# Mutations in a nanobody designed against an AlpA family phage regulatory protein

The starting design was a nanobody (VHH) modelled against an AlpA family phage regulatory protein from Alphaproteobacteria. Effects on binding were estimated from computed structures and have not been tested experimentally.

Target: MISEHVFNDGFVRLSSILGPDGPIPISRSSWWQGVRDGRFPAPLKIGPRTTVWRVSEVSALIDQLQDEIVPHNDQNSPPANSSELKEG

Starting design: QVQLQESGGGSVQAGGSLRLSCVASGSTSSIYEMDWYRQAPGKQRELVAGILFNGSAGYGDFVKGRFTISRDNAKNTVYLQMDSLKPEDTAVYYCAAAGYYSDDDDYDYWGHGTQVTVSS

Predicted starting complex, target first:
Amino acid sequence: MISEHVFNDGFVRLSSILGPDGPIPISRSSWWQGVRDGRFPAPLKIGPRTTVWRVSEVSALIDQLQDEIVPHNDQNSPPANSSELKEG
Amino acid sequence: QVQLQESGGGSVQAGGSLRLSCVASGSTSSIYEMDWYRQAPGKQRELVAGILFNGSAGYGDFVKGRFTISRDNAKNTVYLQMDSLKPEDTAVYYCAAAGYYSDDDDYDYWGHGTQVTVSS
């Protein structure tokens, strides 16, 4: 499928994902552990100094995490530990 | 802590090749990226190449396909294969590593550097 924007998938740096106004408020160590474990999107280099993530992949992760936090009873399996992404 | 040790520097004639190595030791599981920098006398330090733990690599524009960065995760080692060397490649080459505390342009660890000298 083609993205709806030719040049607007965009990239973000880690500080925009985890920062004070970022959408995923977890520790850097938790983020990198998730990347290493394949739970979070893989980084890309777009230049020798610049490590980024695709906006679409970060957005998909946010959607996935929201689905796992769906508020209903949890008398069976509790929400996956992905809802506890923030650790020090 | 992580220690970085570069090796493989030396003197070569223009057009020659060298292979640099950077071995990381210590608490290396926190390292997500290992990069090569160089600094010639009187110039600013410049990023030559970088490689993420997953193999994604980037190069400075001046490299123009002459250098190749690679990694051996089992040995915690990153290599810089330098071909078609020119006198302007003469510099001290430094290894740098980024991990849990790194931000976009920060590195947690630096090596001591290895000298590369390219003669005409």

Numbering runs sequentially along each chain, without an antibody scheme. Binder Tyr32 (CDR1), Phe53 (CDR2) and Tyr100 (CDR3) lay along the target helix bearing Ser29, Trp32, Val35 and Arg36. Binder Glu33, Leu52 and Ser56 gathered around target Lys45 on a strand, and framework Leu47 rested on the target's Pro48–Arg49 loop. CDR3 aspartates formed salt bridges with target Arg13 and Arg28. Each mutant was made from the running best, initially this design, and compared with it.

(1) The mutant p.Phe53Leu/p.Tyr59Phe was less likely to bind, by the model. Binder Phe53 had packed against target Val35 and Arg36, while binder Tyr59 only grazed target Pro48. No reliable pose emerged, and the two CDR2 mutations could not be judged separately.

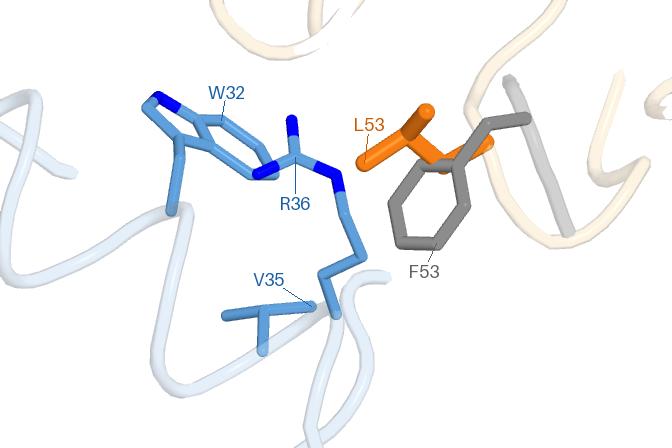
The p.Phe53Leu site with target Trp32, Val35 and Arg36; close-ups show old side chains in gray, new ones in orange and target residues in blue. Here and below, any dashes link polar atoms that lie close in one sampled model; some don't hold up in repeat predictions, and the text doesn't count them.

(2) With p.Glu33Phe/p.Leu52Glu, the predicted likelihood of binding fell. Binder Glu33 had formed a salt bridge with target Lys45 and a hydrogen bond to Thr51; binder Leu52 had covered target Pro43, Leu44, Lys45 and Thr51. The pose became uncertain. Removing the charge pair or placing a carboxylate against nonpolar surface could have been responsible.

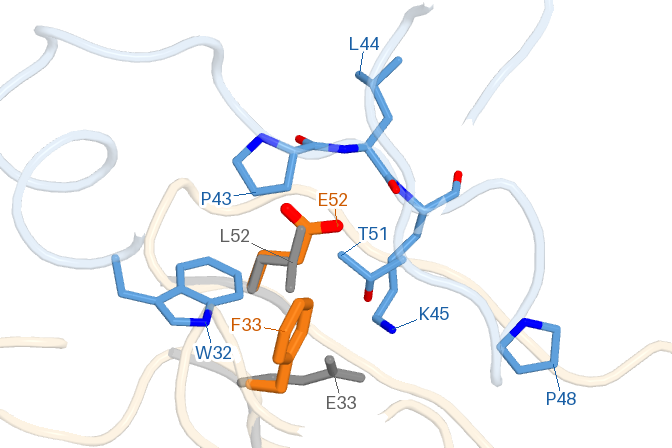
The p.Glu33Phe/p.Leu52Glu mutant laid onto the earlier pose, with target Trp32, Pro43, Leu44, Lys45 and Thr51.

(3) The model rated p.Tyr100Trp less likely to bind. Binder Tyr100 had lain against target Ser29 and Trp32, but the mutant could not be placed with confidence. The larger indole may not have fitted beside the helix.

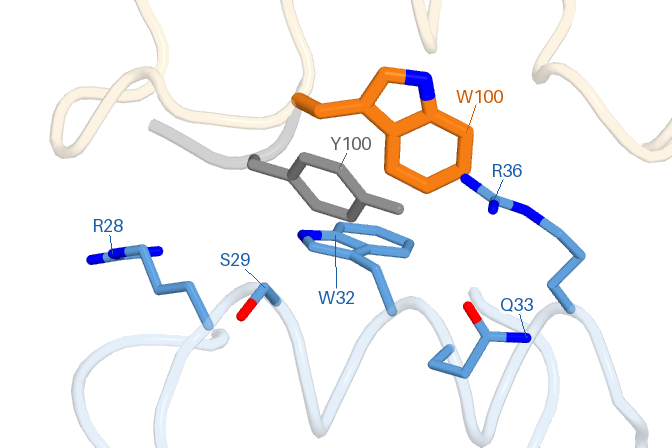
The p.Tyr100Trp site with target Arg28, Ser29, Trp32, Gln33 and Arg36.

(4) For p.Tyr100His, the computed likelihood of binding was about unchanged. The smaller ring kept contact with target Ser29 but left target Trp32, which binder Phe53 now reached, perhaps compensating. The starting design remained the running best.

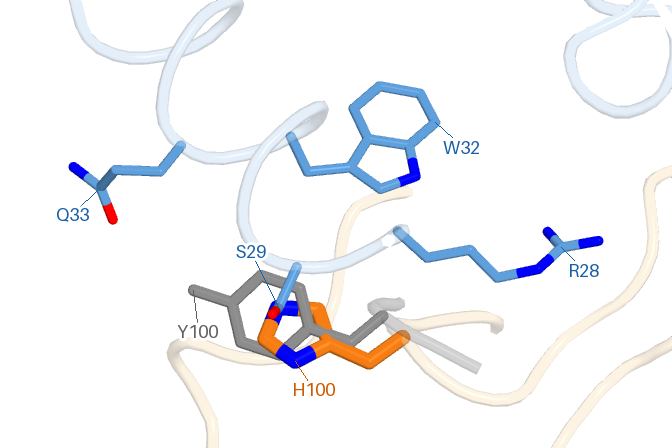
The p.Tyr100His site with target Arg28, Ser29, Trp32 and Gln33.

(5) Binding was predicted to be less likely after p.Phe53Met. No dependable pose was found, suggesting that a flexible hydrophobic chain could not replace the flat ring against target Val35 and Arg36.

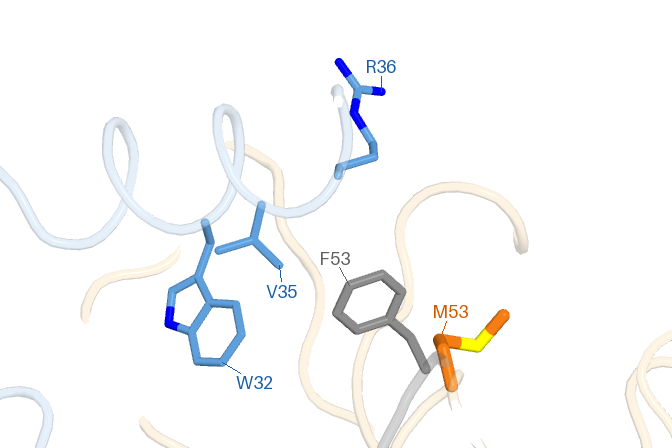
The p.Phe53Met site with target Trp32, Val35 and Arg36.

(6) The CDR1 mutant p.Tyr32Trp was about as likely to bind as the running best, by the model, and was not kept. Like the tyrosine, the indole packed against target Trp32 and Arg36, and binder Phe53 also reached target Trp32. Extra aromatic surface brought no evident benefit.

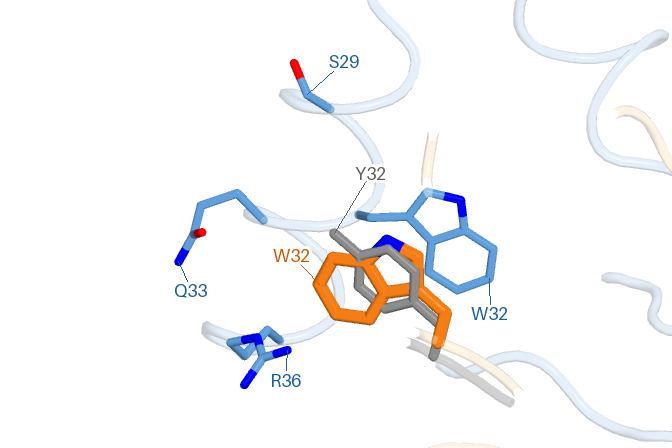
The binder's p.Tyr32Trp site with target Ser29, Trp32, Gln33 and Arg36.

(7) Introducing p.Tyr100Glu made little difference to predicted binding and was not retained. Glutamate touched target Ser29 but not Trp32. Binder Phe53 again picked up target Trp32, while binder Tyr32 left target Arg36. Position 100 thus appeared to tolerate smaller polar side chains better than added bulk.

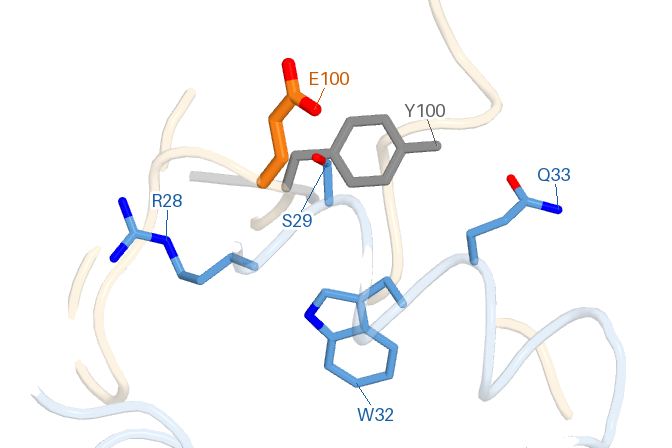
The p.Tyr100Glu site with target Arg28, Ser29, Trp32 and Gln33.

(8) The pair p.Phe53Ile/p.Ser56Gly lowered the modelled likelihood of binding. It removed both the ring beside target Val35 and Arg36 and the hydroxyl of a serine that had hydrogen-bonded to the target's Lys45 backbone. The pose was unreliable, and either loss might have mattered.

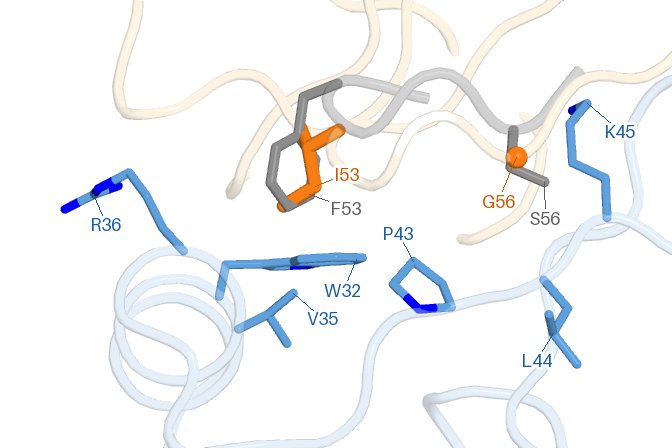
The p.Phe53Ile/p.Ser56Gly sites with target Trp32, Val35, Arg36, Pro43, Leu44 and Lys45.

(9) By the model, p.Tyr59Val/p.Tyr101Gly was more likely to bind, and it became the running best. Binder Val59 still only skimmed target Pro48. Binder Tyr101 had made no lasting contact, whereas glycine brushed target Arg28 and Ser29. The salt bridge to target Arg28 passed from binder Asp103 to Asp104, and binder Phe53 gained target Trp32. Binder Tyr32 lost target Arg36, and binder Glu33 its hydrogen bond to target Thr51. Glycine may have let CDR3 settle differently, but neither mutation was tested alone.

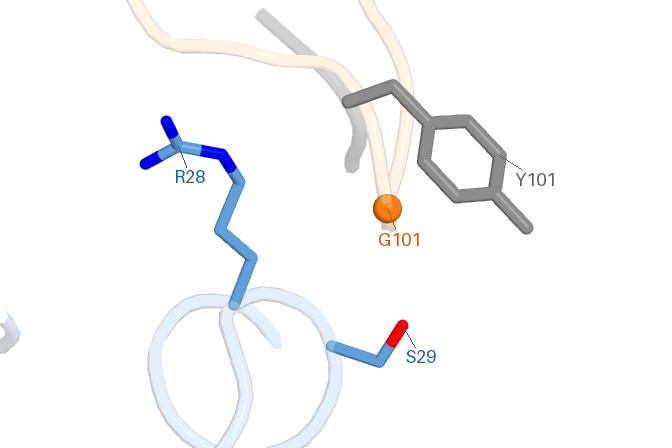
The p.Tyr101Gly site with target Arg28 and Ser29.

(10) Adding p.Tyr32Arg raised the predicted likelihood of binding and gave a new running best. The arginine packed against target Trp32, as tyrosine had, possibly adding a cation–π attraction to the indole. Binder Ser56 gained target Leu44, although binder Phe53 lost target Trp32 and Arg36, and binder Tyr100 lost target Gln33.

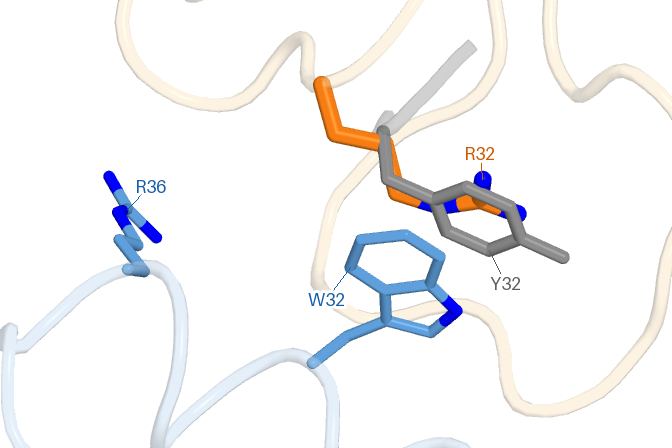
The binder's p.Tyr32Arg site with target Trp32 and Arg36.

(11) The mutant p.Glu33Trp was much less likely to bind, by the model. A bulky neutral ring replaced the salt-bridge partner of target Lys45, and no credible pose remained. Lost charge pairing, perhaps worsened by crowding, was a plausible cause.

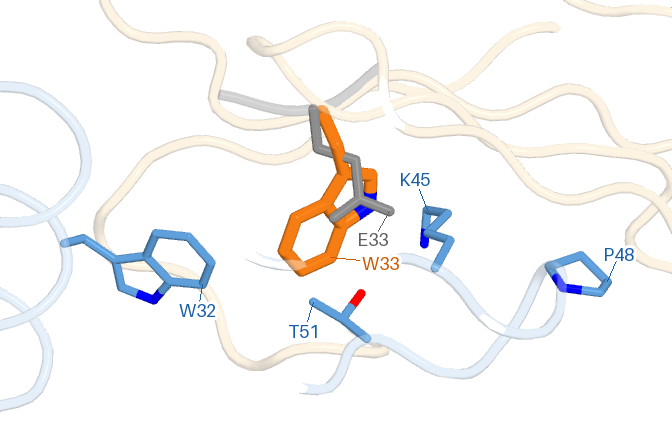
The p.Glu33Trp site with target Trp32, Lys45, Pro48 and Thr51.

(12) Predicted binding declined with p.Ser56Asn. Asparagine kept the packing against target Leu44 but lost the hydrogen bond to the target's Lys45 backbone. The short hydroxyl probably suited that close approach better than a longer amide.

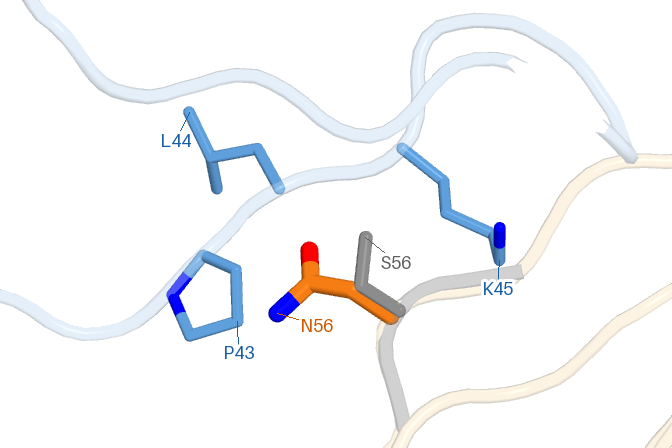
The p.Ser56Asn site with target Pro43, Leu44 and Lys45.

(13) The model made p.Asn54Arg/p.Gly58Trp far less likely to bind. Binder Asn54 had hydrogen-bonded to the target's Pro43 backbone; arginine instead lay against target Val35 and Ala42. Binder Gly58 had barely met the target, whereas tryptophan pressed on target Lys45 and Gly47. The pose shifted, separating binder Leu47 from target Arg49 and binder Phe53 from target Pro43. New contacts with target Arg36 and the Pro43 backbone apparently did not offset this displacement.

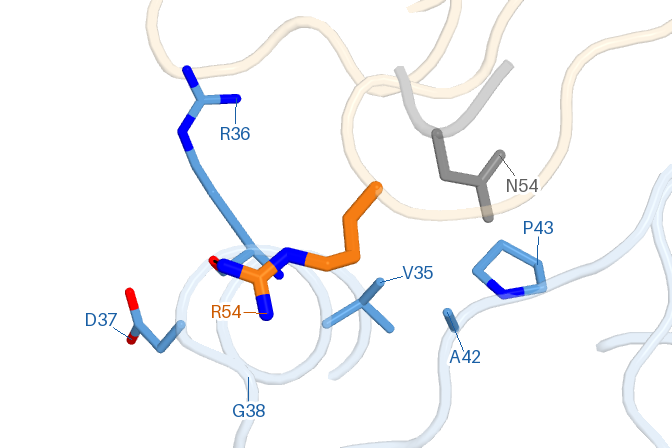
The p.Asn54Arg site with target Val35, Arg36, Ala42 and Pro43.

(14) With p.Arg32Leu, the design was less likely to bind, by the model. Leucine still packed against target Trp32. Binder Leu52 lost target Leu44, while binder Ile31 and Phe53 gained target Arg36 and binder Tyr100 regained target Gln33. Since tyrosine, tryptophan and leucine all touched the target indole, arginine's advantage may have come from its charge.

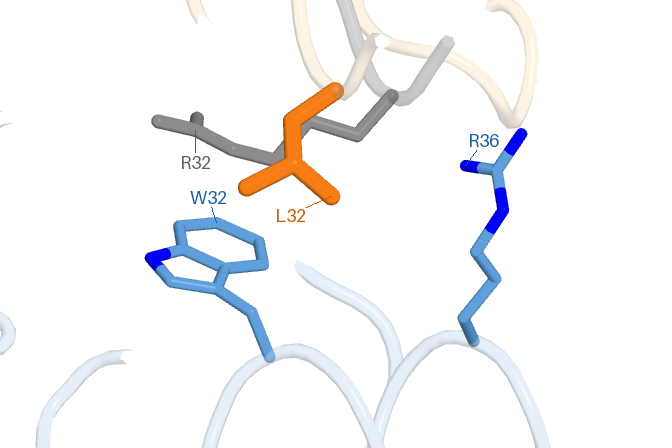
The binder's p.Arg32Leu site with target Trp32 and Arg36.

(15) A steep fall in the computed likelihood of binding followed p.Gly50Arg/p.Ala57Tyr. Both small CDR2 residues had lightly touched target Lys45, and Gly50 also target Pro48. The mutant had no trustworthy pose. Crowding, or a positive charge near target Lys45, may have been responsible.

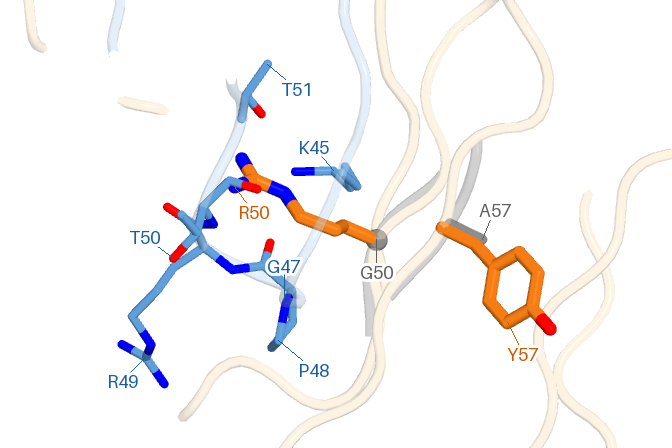
The p.Gly50Arg/p.Ala57Tyr mutant laid onto the earlier pose, with target Lys45, Gly47, Pro48, Arg49 and Thr51.

(16) The mutation p.Glu33Asp left the design less likely to bind, by the model. Aspartate kept the negative charge but made no stable target contact, losing both the packing and the salt bridge with target Lys45. One methylene shorter, it probably could not reach.

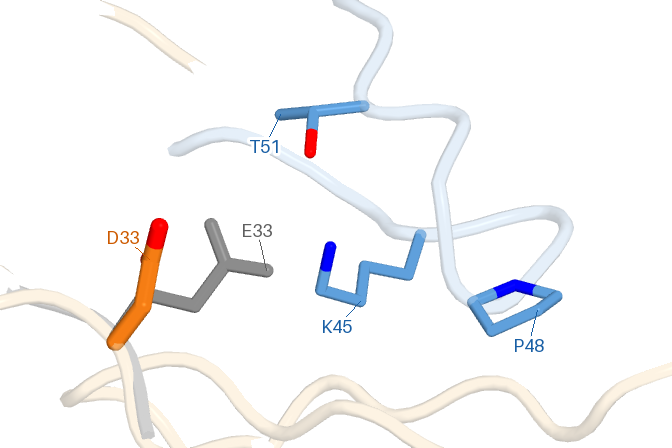
The p.Glu33Asp site with target Lys45, Pro48 and Thr51.

(17) Combining p.Arg32Leu/p.Leu52Ile made predicted binding much less likely. Binder Leu32 stayed on target Trp32, and binder Ile52 kept target Pro43 and Lys45 but exchanged Leu44 for Thr51. Binder Phe53 moved from target Pro43 toward target Trp32 and Arg36. The decline exceeded that for p.Arg32Leu alone, suggesting that β-branched isoleucine fitted the strand poorly.

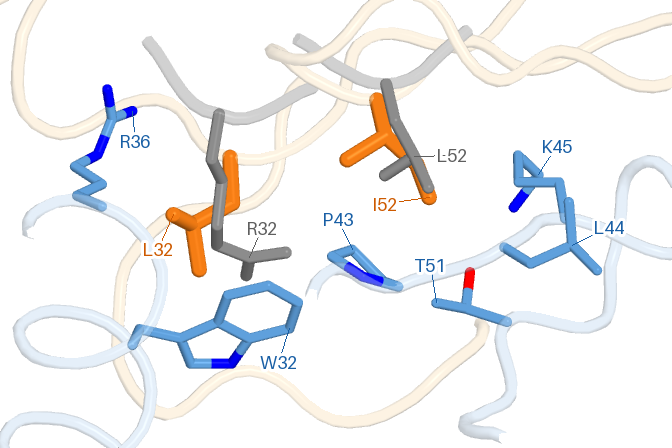
The binder's p.Arg32Leu/p.Leu52Ile sites with target Trp32, Arg36, Pro43, Leu44, Lys45 and Thr51.

(18) The CDR3 mutant p.Asp104Asn was more likely to bind, by the model, and became the running best. Binder Asp104 by then only grazed target Arg28, as did the asparagine, so the contacts did not explain the gain. Reduced repulsion within the loop's run of aspartates was one possibility.

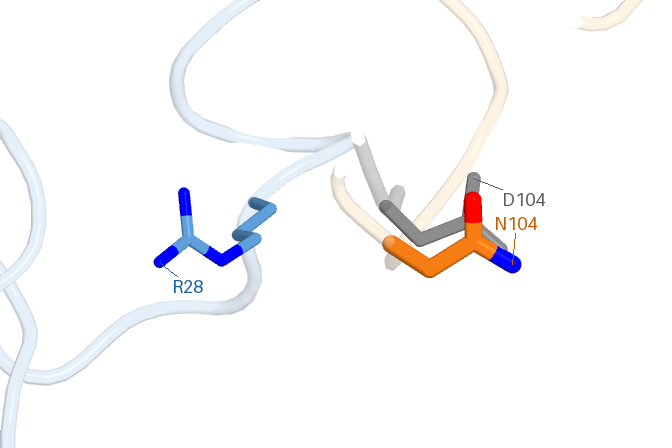
The p.Asp104Asn site with target Arg28.

(19) On its own, p.Phe53Leu sharply reduced the modelled likelihood of binding. Phenylalanine had spanned target Val35 and Pro43, whereas leucine held no lasting contact. Together with the methionine and isoleucine mutants, this suggested that the ring's reach and shape mattered beyond hydrophobicity.

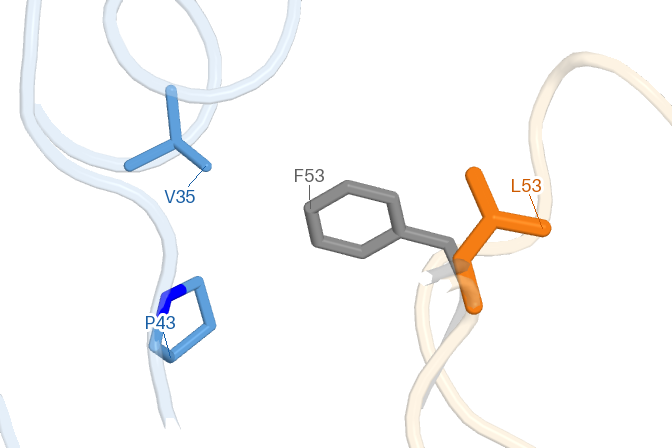
The p.Phe53Leu site with target Val35 and Pro43.

The overall best was mutant 18, carrying p.Tyr32Arg/p.Tyr59Val/p.Tyr101Gly/p.Asp104Asn. By the model, it was far more likely to bind than the starting design, and its interface was predicted with confidence.

Final design: QVQLQESGGGSVQAGGSLRLSCVASGSTSSIREMDWYRQAPGKQRELVAGILFNGSAGVGDFVKGRFTISRDNAKNTVYLQMDSLKPEDTAVYYCAAAGYGSDNDDYDYWGHGTQVTVSS

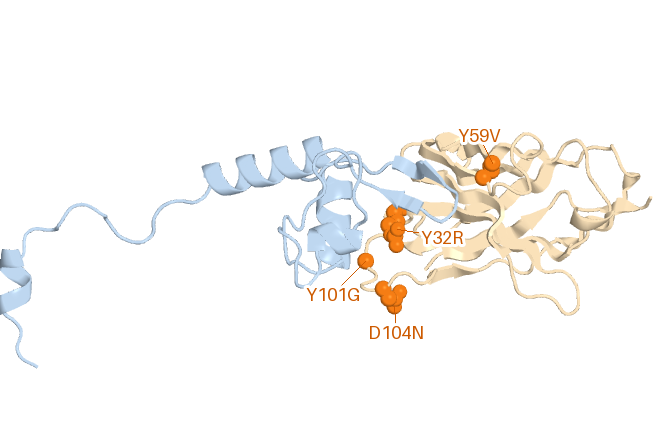
The final complex, with the target in pale blue, the binder in pale orange and side chains that differ from the start as orange spheres.

Along the target's strand and adjoining loops, the predictions favored binder Glu33, long and acidic enough to pair with target Lys45, and Leu52 across target Pro43–Lys45. Small polar residues, binder Asn54 and Ser56, hydrogen-bonded to the target backbone, while binder Leu47 covered target Pro48 and Arg49.

At the target helix, they favored arginine at binder position 32 against target Trp32, and the ring of binder Phe53 between target Val35 and Pro43. Binder Tyr100 packed against target Trp32 and Arg36, though smaller polar residues had been tolerated there in the starting design. Binder Ser29 hydrogen-bonded to target Arg36, binder Asp103 did so to target Ser29, and binder Asp105 paired with target Arg28. Neutral asparagine was preferred to aspartate at binder position 104, and Val59 and Gly101 were favored as a pair.

The predictions argued against shortening or neutralizing binder Glu33, aliphatic replacements at position 53, leucine at 32, isoleucine at 52, asparagine at 56 and tryptophan at 100. Large side chains at binder positions 50, 54, 57 and 58 were also disfavored, although these were tested only in pairs.